Single edits to a minibinder against a DUF5085 family protein

The target is a DUF5085 family protein from Cohnella.

Target sequence: MKEVNGIAQLGEIIDYKNKITELILSDADLCKALYYSENNFLDQPEISDSALLLYSKVFPYLFVPKVETVPSTFLTVSAGGYSKVHDVYHSGLIIIRIFTHRDLHRTSYEYTRTDYVMRKMDGFLSNAKGFGIGRLQFNEMNPLTVNEDYQGVYLQYKCVDFN

Starting binder sequence: SDITLDDAIEQSLENLDMYKPLDEKLIDKYIEKFKEEKKNAKTAREAFELMMKLEQEFANEFDELNS

Structure prediction before any mutation:
Amino acid sequence: MKEVNGIAQLGEIIDYKNKITELILSDADLCKALYYSENNFLDQPEISDSALLLYSKVFPYLFVPKVETVPSTFLTVSAGGYSKVHDVYHSGLIIIRIFTHRDLHRTSYEYTRTDYVMRKMDGFLSNAKGFGIGRLQFNEMNPLTVNEDYQGVYLQYKCVDFN
Amino acid sequence: SDITLDDAIEQSLENLDMYKPLDEKLIDKYIEKFKEEKKNAKTAREAFELMMKLEQEFANEFDELNS
């Protein structure tokens, strides 16, 4: 029986955050969902350079759009959830925030844009090989309201270490 | 391009500041490094890349001090 009894160090959490960003940019259909405002985004051409999404739609840190921002779907990846136990900081979370302009949630498909992006992200993180089996454990998912124009969800995964 | 250099600098400082509860003196060191080195950033992307580099350096030093 394997026992999980360590905590991920902050440097590892930051590294995971960056690797998750790379996974996002490598998925053609997810990139379409973030790039196109059309409600049939999957029917649009593949994006030739997904790096254009980095720091415009995909942020490897907490980003909050201004109200005047062009209607978009944003995807942020951040570290959080540290606490101090017996004078040692431990346990970290990877926090995924997905928020979509109120005019872009509805799609031509049987799901909202936020739901599509959420399912893609959960698929990546629940089965991610690059993080080691058991390194990311689903913690929670809840609605997120950013401002009057942007709503979505957040996903939290606990980072654990195998000794 | 939606993000100006000034906006990128502001967002970068906000991101680094969120680490203050972990170690205020240590993150302040990296915030001051960012403030000095951002003077060489010519684009929003360069400012973000600097911030990401310093975030990783902070995390590595934090881990070393708490090992």

All structures and outcomes below are computed predictions, and none has been confirmed by experiment.

If Glu55→His is introduced into the starting binder, binding is predicted to weaken. In helix 3, Glu55 rests against target Ile14 and forms a salt bridge with target Lys17. Histidine keeps the Ile14 contact but loses the bridge, which probably accounts for the decline. The starting design remains the current lead.

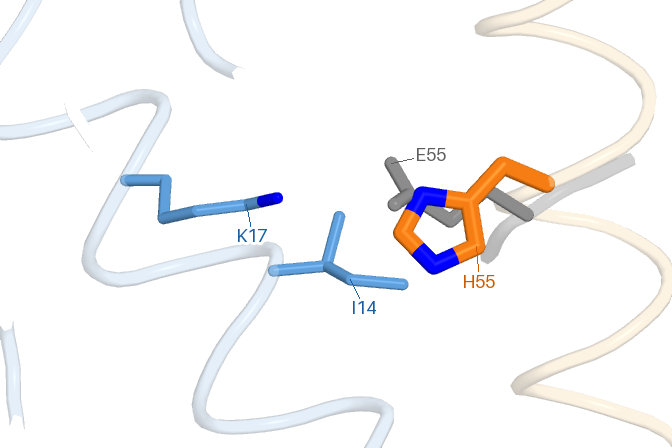
Binder edit Glu55→His, with the old side chain in gray, the new one in orange, and target Ile14 and Lys17 in blue. Each close-up shows one of several predicted models, with close polar atoms joined by dashes; the text counts only contacts that most of the models share.

In the Leu22→Gly candidate, the binder's modelled hold on the target is far weaker. Leu22, in helix 1, lies against target Tyr82 and Tyr89, whereas glycine makes no lasting contact. The binder shifts, and its Asp7 parts from target Lys66, as do its Gln11 and Asn15 from target Tyr61. Leucine may therefore help to seat the whole helix.

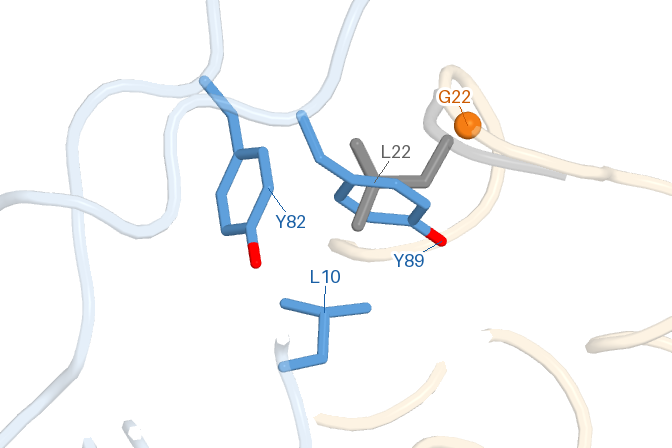
Leu22→Gly, with target Leu10, Tyr82 and Tyr89.

Pro21→Phe is predicted to make for a far worse binder. The backbone hydrogen bond from this helix 1 position to target Tyr89 disappears, and the new ring only grazes target Tyr82. Proline may set a local backbone shape that allows the bond.

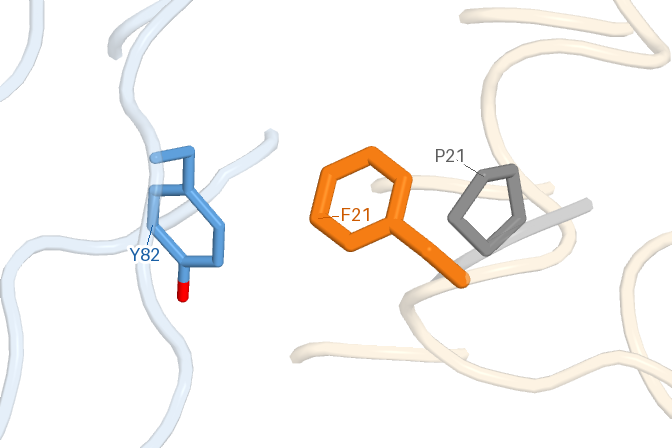
Pro21→Phe, with target Tyr82.

For the Asp63→Glu candidate, the computed strength of binding shrinks. Asp63, in helix 3, lies against target Gln9 and Leu10 and hydrogen-bonds to the backbone of target Leu10 and Gly11. Glutamate preserves the bonds but not the packing, suggesting that the shorter acid fits more closely.

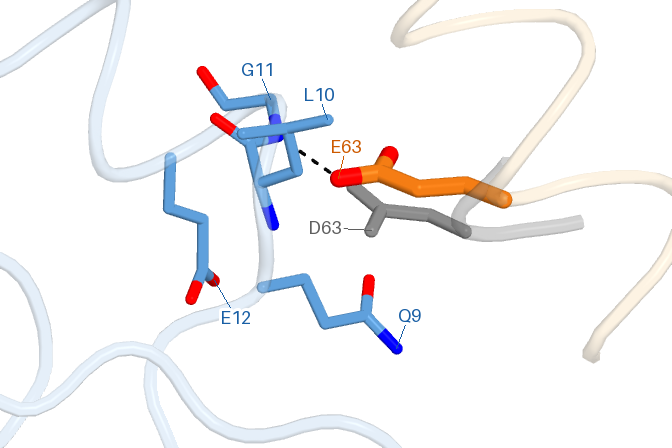
Asp63→Glu, with target Gln9, Leu10, Gly11 and Glu12.

The Ala59→Leu candidate is expected to bind the target worse. Alanine in helix 3 touches target Leu10, and leucine also reaches target Ile14. However, the binder shifts, and its Tyr19 loses contact with target Leu10. Leucine suits these nonpolar neighbors chemically but may be too large for the space.

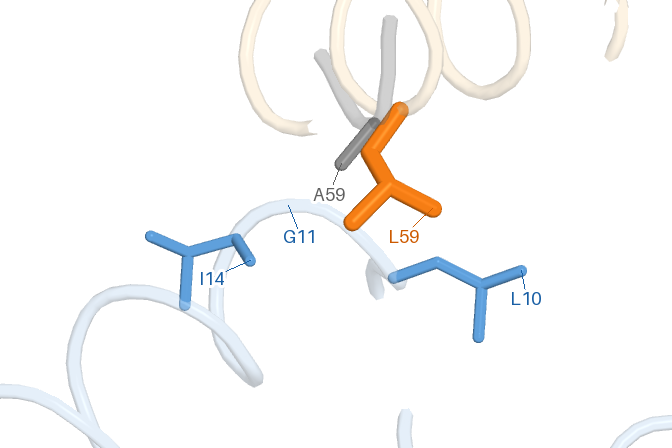
Ala59→Leu, with target Leu10, Gly11 and Ile14.

If Asp63→Val is introduced, predicted binding weakens. Valine's side chain cannot accept hydrogen bonds from the backbone of target Leu10 and Gly11, and it finds no stable contact in their place. Together with the glutamate result, this suggests that the site selects for both polarity and length.

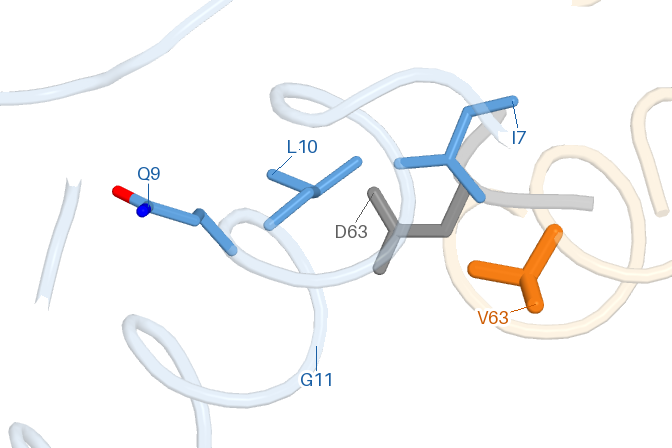
Asp63→Val, with target Ile7, Gln9, Leu10 and Gly11.

With Glu55→Asp, the binder's predicted hold is weaker. Aspartate retains the salt bridge to target Lys17 but no longer reaches target Ile14, the reverse of the histidine case. Charge alone seems insufficient, and glutamate's extra length may help.

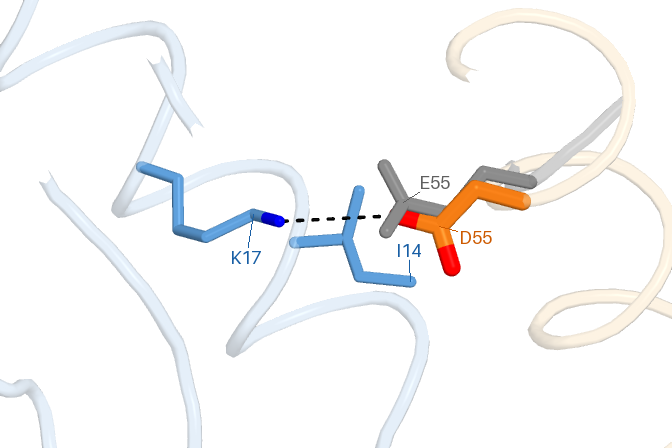
Glu55→Asp, with target Ile14 and Lys17.

Asp7→Tyr makes for a better binder in the prediction. This helix 1 position gives up its salt bridge with target Lys66. Tyrosine instead lies against target Phe63 and Lys66 and hydrogen-bonds to the backbone of target Val64. Nearby, binder Gln11 trades its bond to target Tyr61 for one to the Val64 backbone, and binder Asn15 gains one to the target Leu62 backbone. Those last changes also appear in poorer candidates, so the ring's own contacts are the likelier cause. This candidate becomes the current lead.

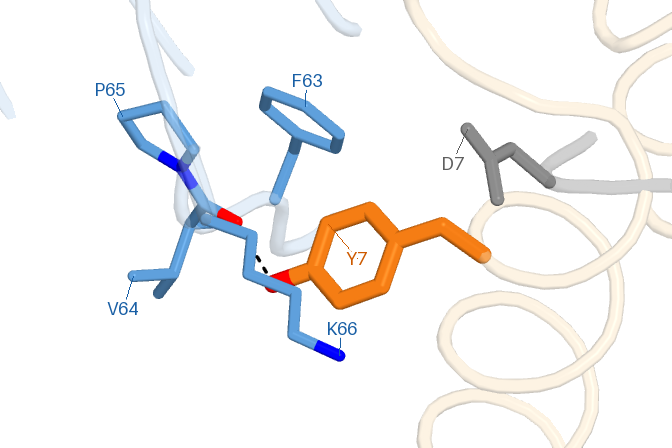
Asp7→Tyr, with target Phe63, Val64, Pro65 and Lys66.

With Glu49→Phe, the modelled strength of binding falls. In the current lead, Glu49 in helix 3 rests on target Tyr55. Although aromatic rings can stack, phenylalanine only brushes that tyrosine, and binder Gln11 and Phe62 lose their contacts with target Phe63 and Tyr89, respectively. The ring appears poorly placed, and the edit is not kept.

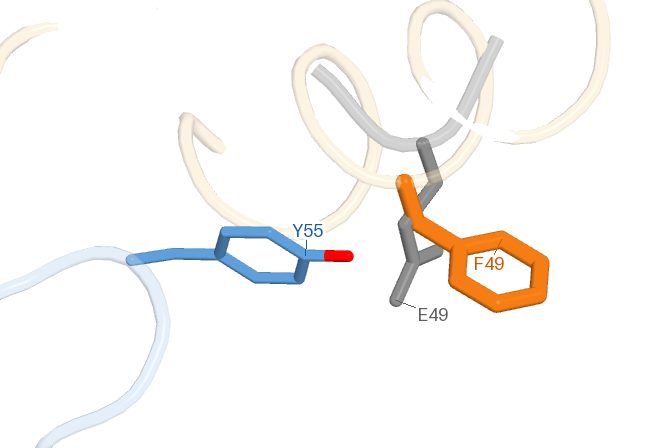
Glu49→Phe, with target Tyr55.

The Ala59→Val candidate is predicted to bind the target better. Like leucine, valine touches both target Leu10 and Ile14, but it does so without shifting the binder. An intermediate size apparently fills the gap without crowding it. Binder Glu55 loses its own contact with target Ile14, so that contact seems dispensable here. Val59 joins Tyr7 in the current lead.

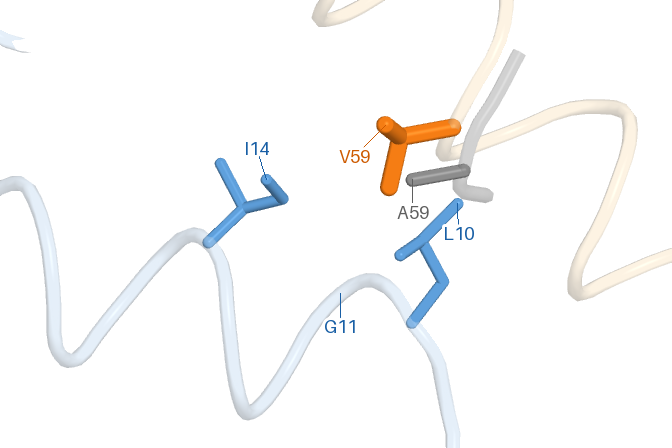
Ala59→Val, with target Leu10, Gly11 and Ile14.

If Met51→Phe is introduced, binding is expected to improve. Both side chains reach from helix 3 to target Tyr61, and a rigid ring may match the tyrosine better than flexible methionine does. Binder Asp2 also gains a contact with target Thr69 and a hydrogen bond to the target Val70 backbone, so the benefit may be partly indirect. The current lead now also carries Phe51.

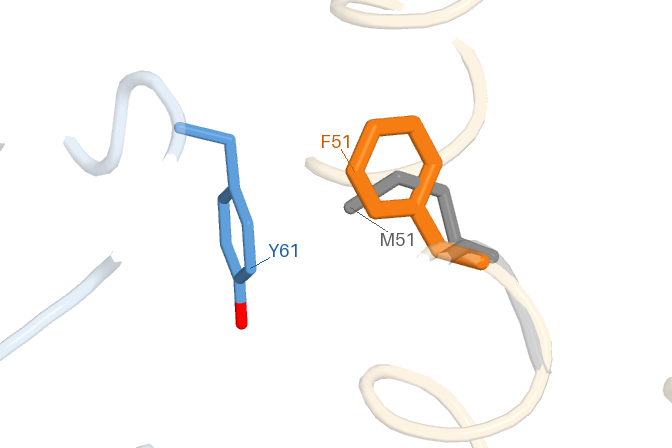
Met51→Phe, with target Tyr61.

In the Ile3→Val candidate, the computed hold on the target is weaker. Ile3, in the binder's N-terminal loop, spans target Phe59 and Phe63, while the shorter valine reaches only Phe63. Binder Asp2 also lets go of target Thr69 and its bond to target Val70, suggesting that isoleucine anchors the loop. Ile3 is retained.

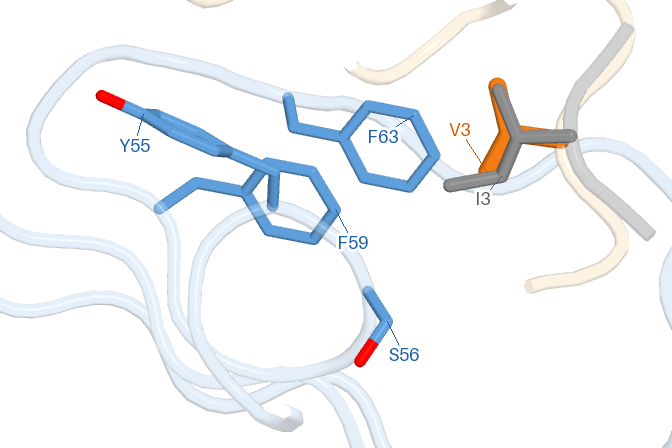
Ile3→Val, with target Tyr55, Ser56, Phe59 and Phe63.

Leu22→Asn is expected to make for a worse binder. Leucine in the current lead lies against target Tyr82, whereas asparagine touches target Leu10 instead. As with glycine, losing nonpolar packing against the tyrosine is a plausible cause. Leu22 stays.

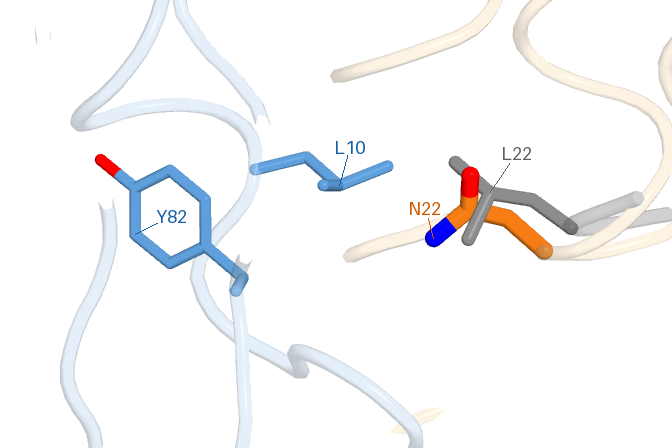
Leu22→Asn, with target Leu10 and Tyr82.

For Gln11→Asn, the predicted strength of binding stays about the same. Both amides sit in helix 1 against target Phe63, and the hydrogen bond moves from the backbone of target Val64 to that of target Leu62. One bond seems to substitute for the other, and the current lead keeps Gln11.

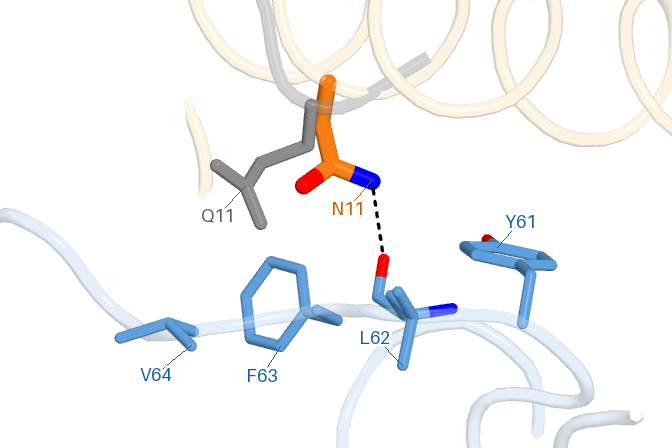
Gln11→Asn, with target Tyr61, Leu62, Phe63 and Val64.

The Ile3→Thr candidate is predicted to bind the target far worse. Like valine, threonine keeps target Phe63 but loses target Phe59, and binder Asp2 now detaches entirely from target Thr69 and Val70. The two replacements are similar in size, so the larger penalty may come from placing a hydroxyl in an aromatic patch. The edit is dropped.

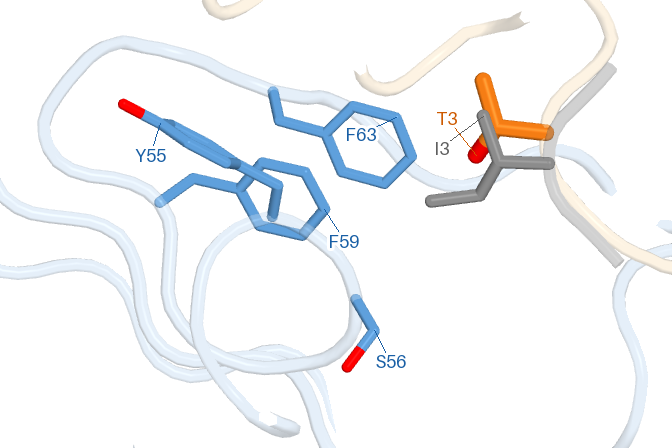
Ile3→Thr, with target Tyr55, Ser56, Phe59 and Phe63.

If Asn15→Val is introduced, modelled binding weakens greatly. Asn15, in helix 1, touches target Tyr61 and Leu62 and hydrogen-bonds to the Leu62 backbone. Valine retains only the Tyr61 contact, and binder Met18 also separates from target Leu62. The amide probably helps fasten the helix to this target loop, and Asn15 is kept.

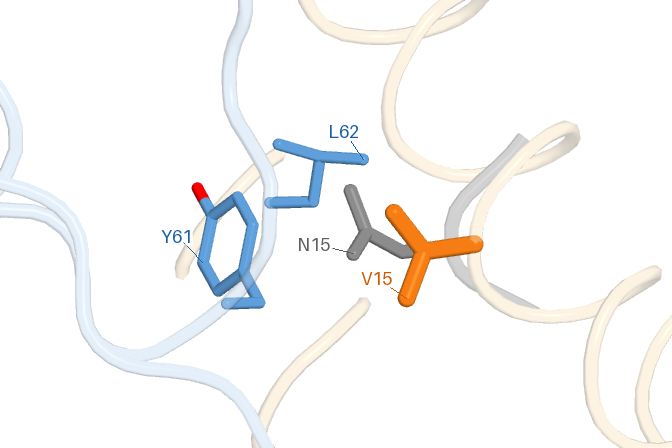
Asn15→Val, with target Tyr61 and Leu62.

The best design overall carries Asp7→Tyr, Met51→Phe and Ala59→Val. It is predicted to bind far better than the starting design, and its interface is modelled with confidence.

Final binder sequence: SDITLDYAIEQSLENLDMYKPLDEKLIDKYIEKFKEEKKNAKTAREAFELFMKLEQEFVNEFDELNS

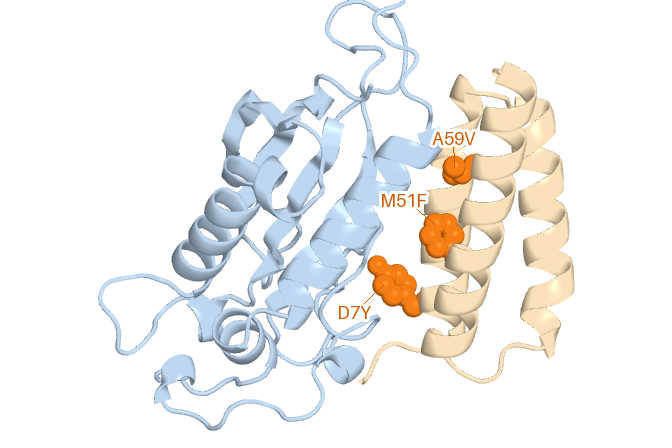
The final complex, with the target in pale blue, the binder in pale orange, and the edited side chains Tyr7, Phe51 and Val59 as orange spheres.

Along the target loop from Phe59 to Lys66, the predictions favor a binder that combines nonpolar packing with hydrogen bonds to the backbone. This means isoleucine at binder position 3 to span target Phe59 and Phe63, tyrosine at 7 to cover target Phe63 and bond to target Val64, and phenylalanine at 51 against target Tyr61. Asparagine is favored at 15, while either amide serves at 11. Further along binder helix 1, Pro21 and Leu22 are best retained, the latter against target Tyr82.

At the target helix bearing Leu10, Ile14 and Lys17, the predictions favor closely matched sizes: glutamate at binder position 55 for the salt bridge, valine at 59 for the nonpolar gap, and aspartate at 63 for the backbone at the start of the helix. They disfavor shorter or more polar side chains at binder positions 3 and 22, loss of hydrogen bonding at 15 and 63, and exchanging one acid for the other at 55 or 63. Histidine at 55, leucine at 59 and phenylalanine at 21 or 49 are also expected to weaken binding.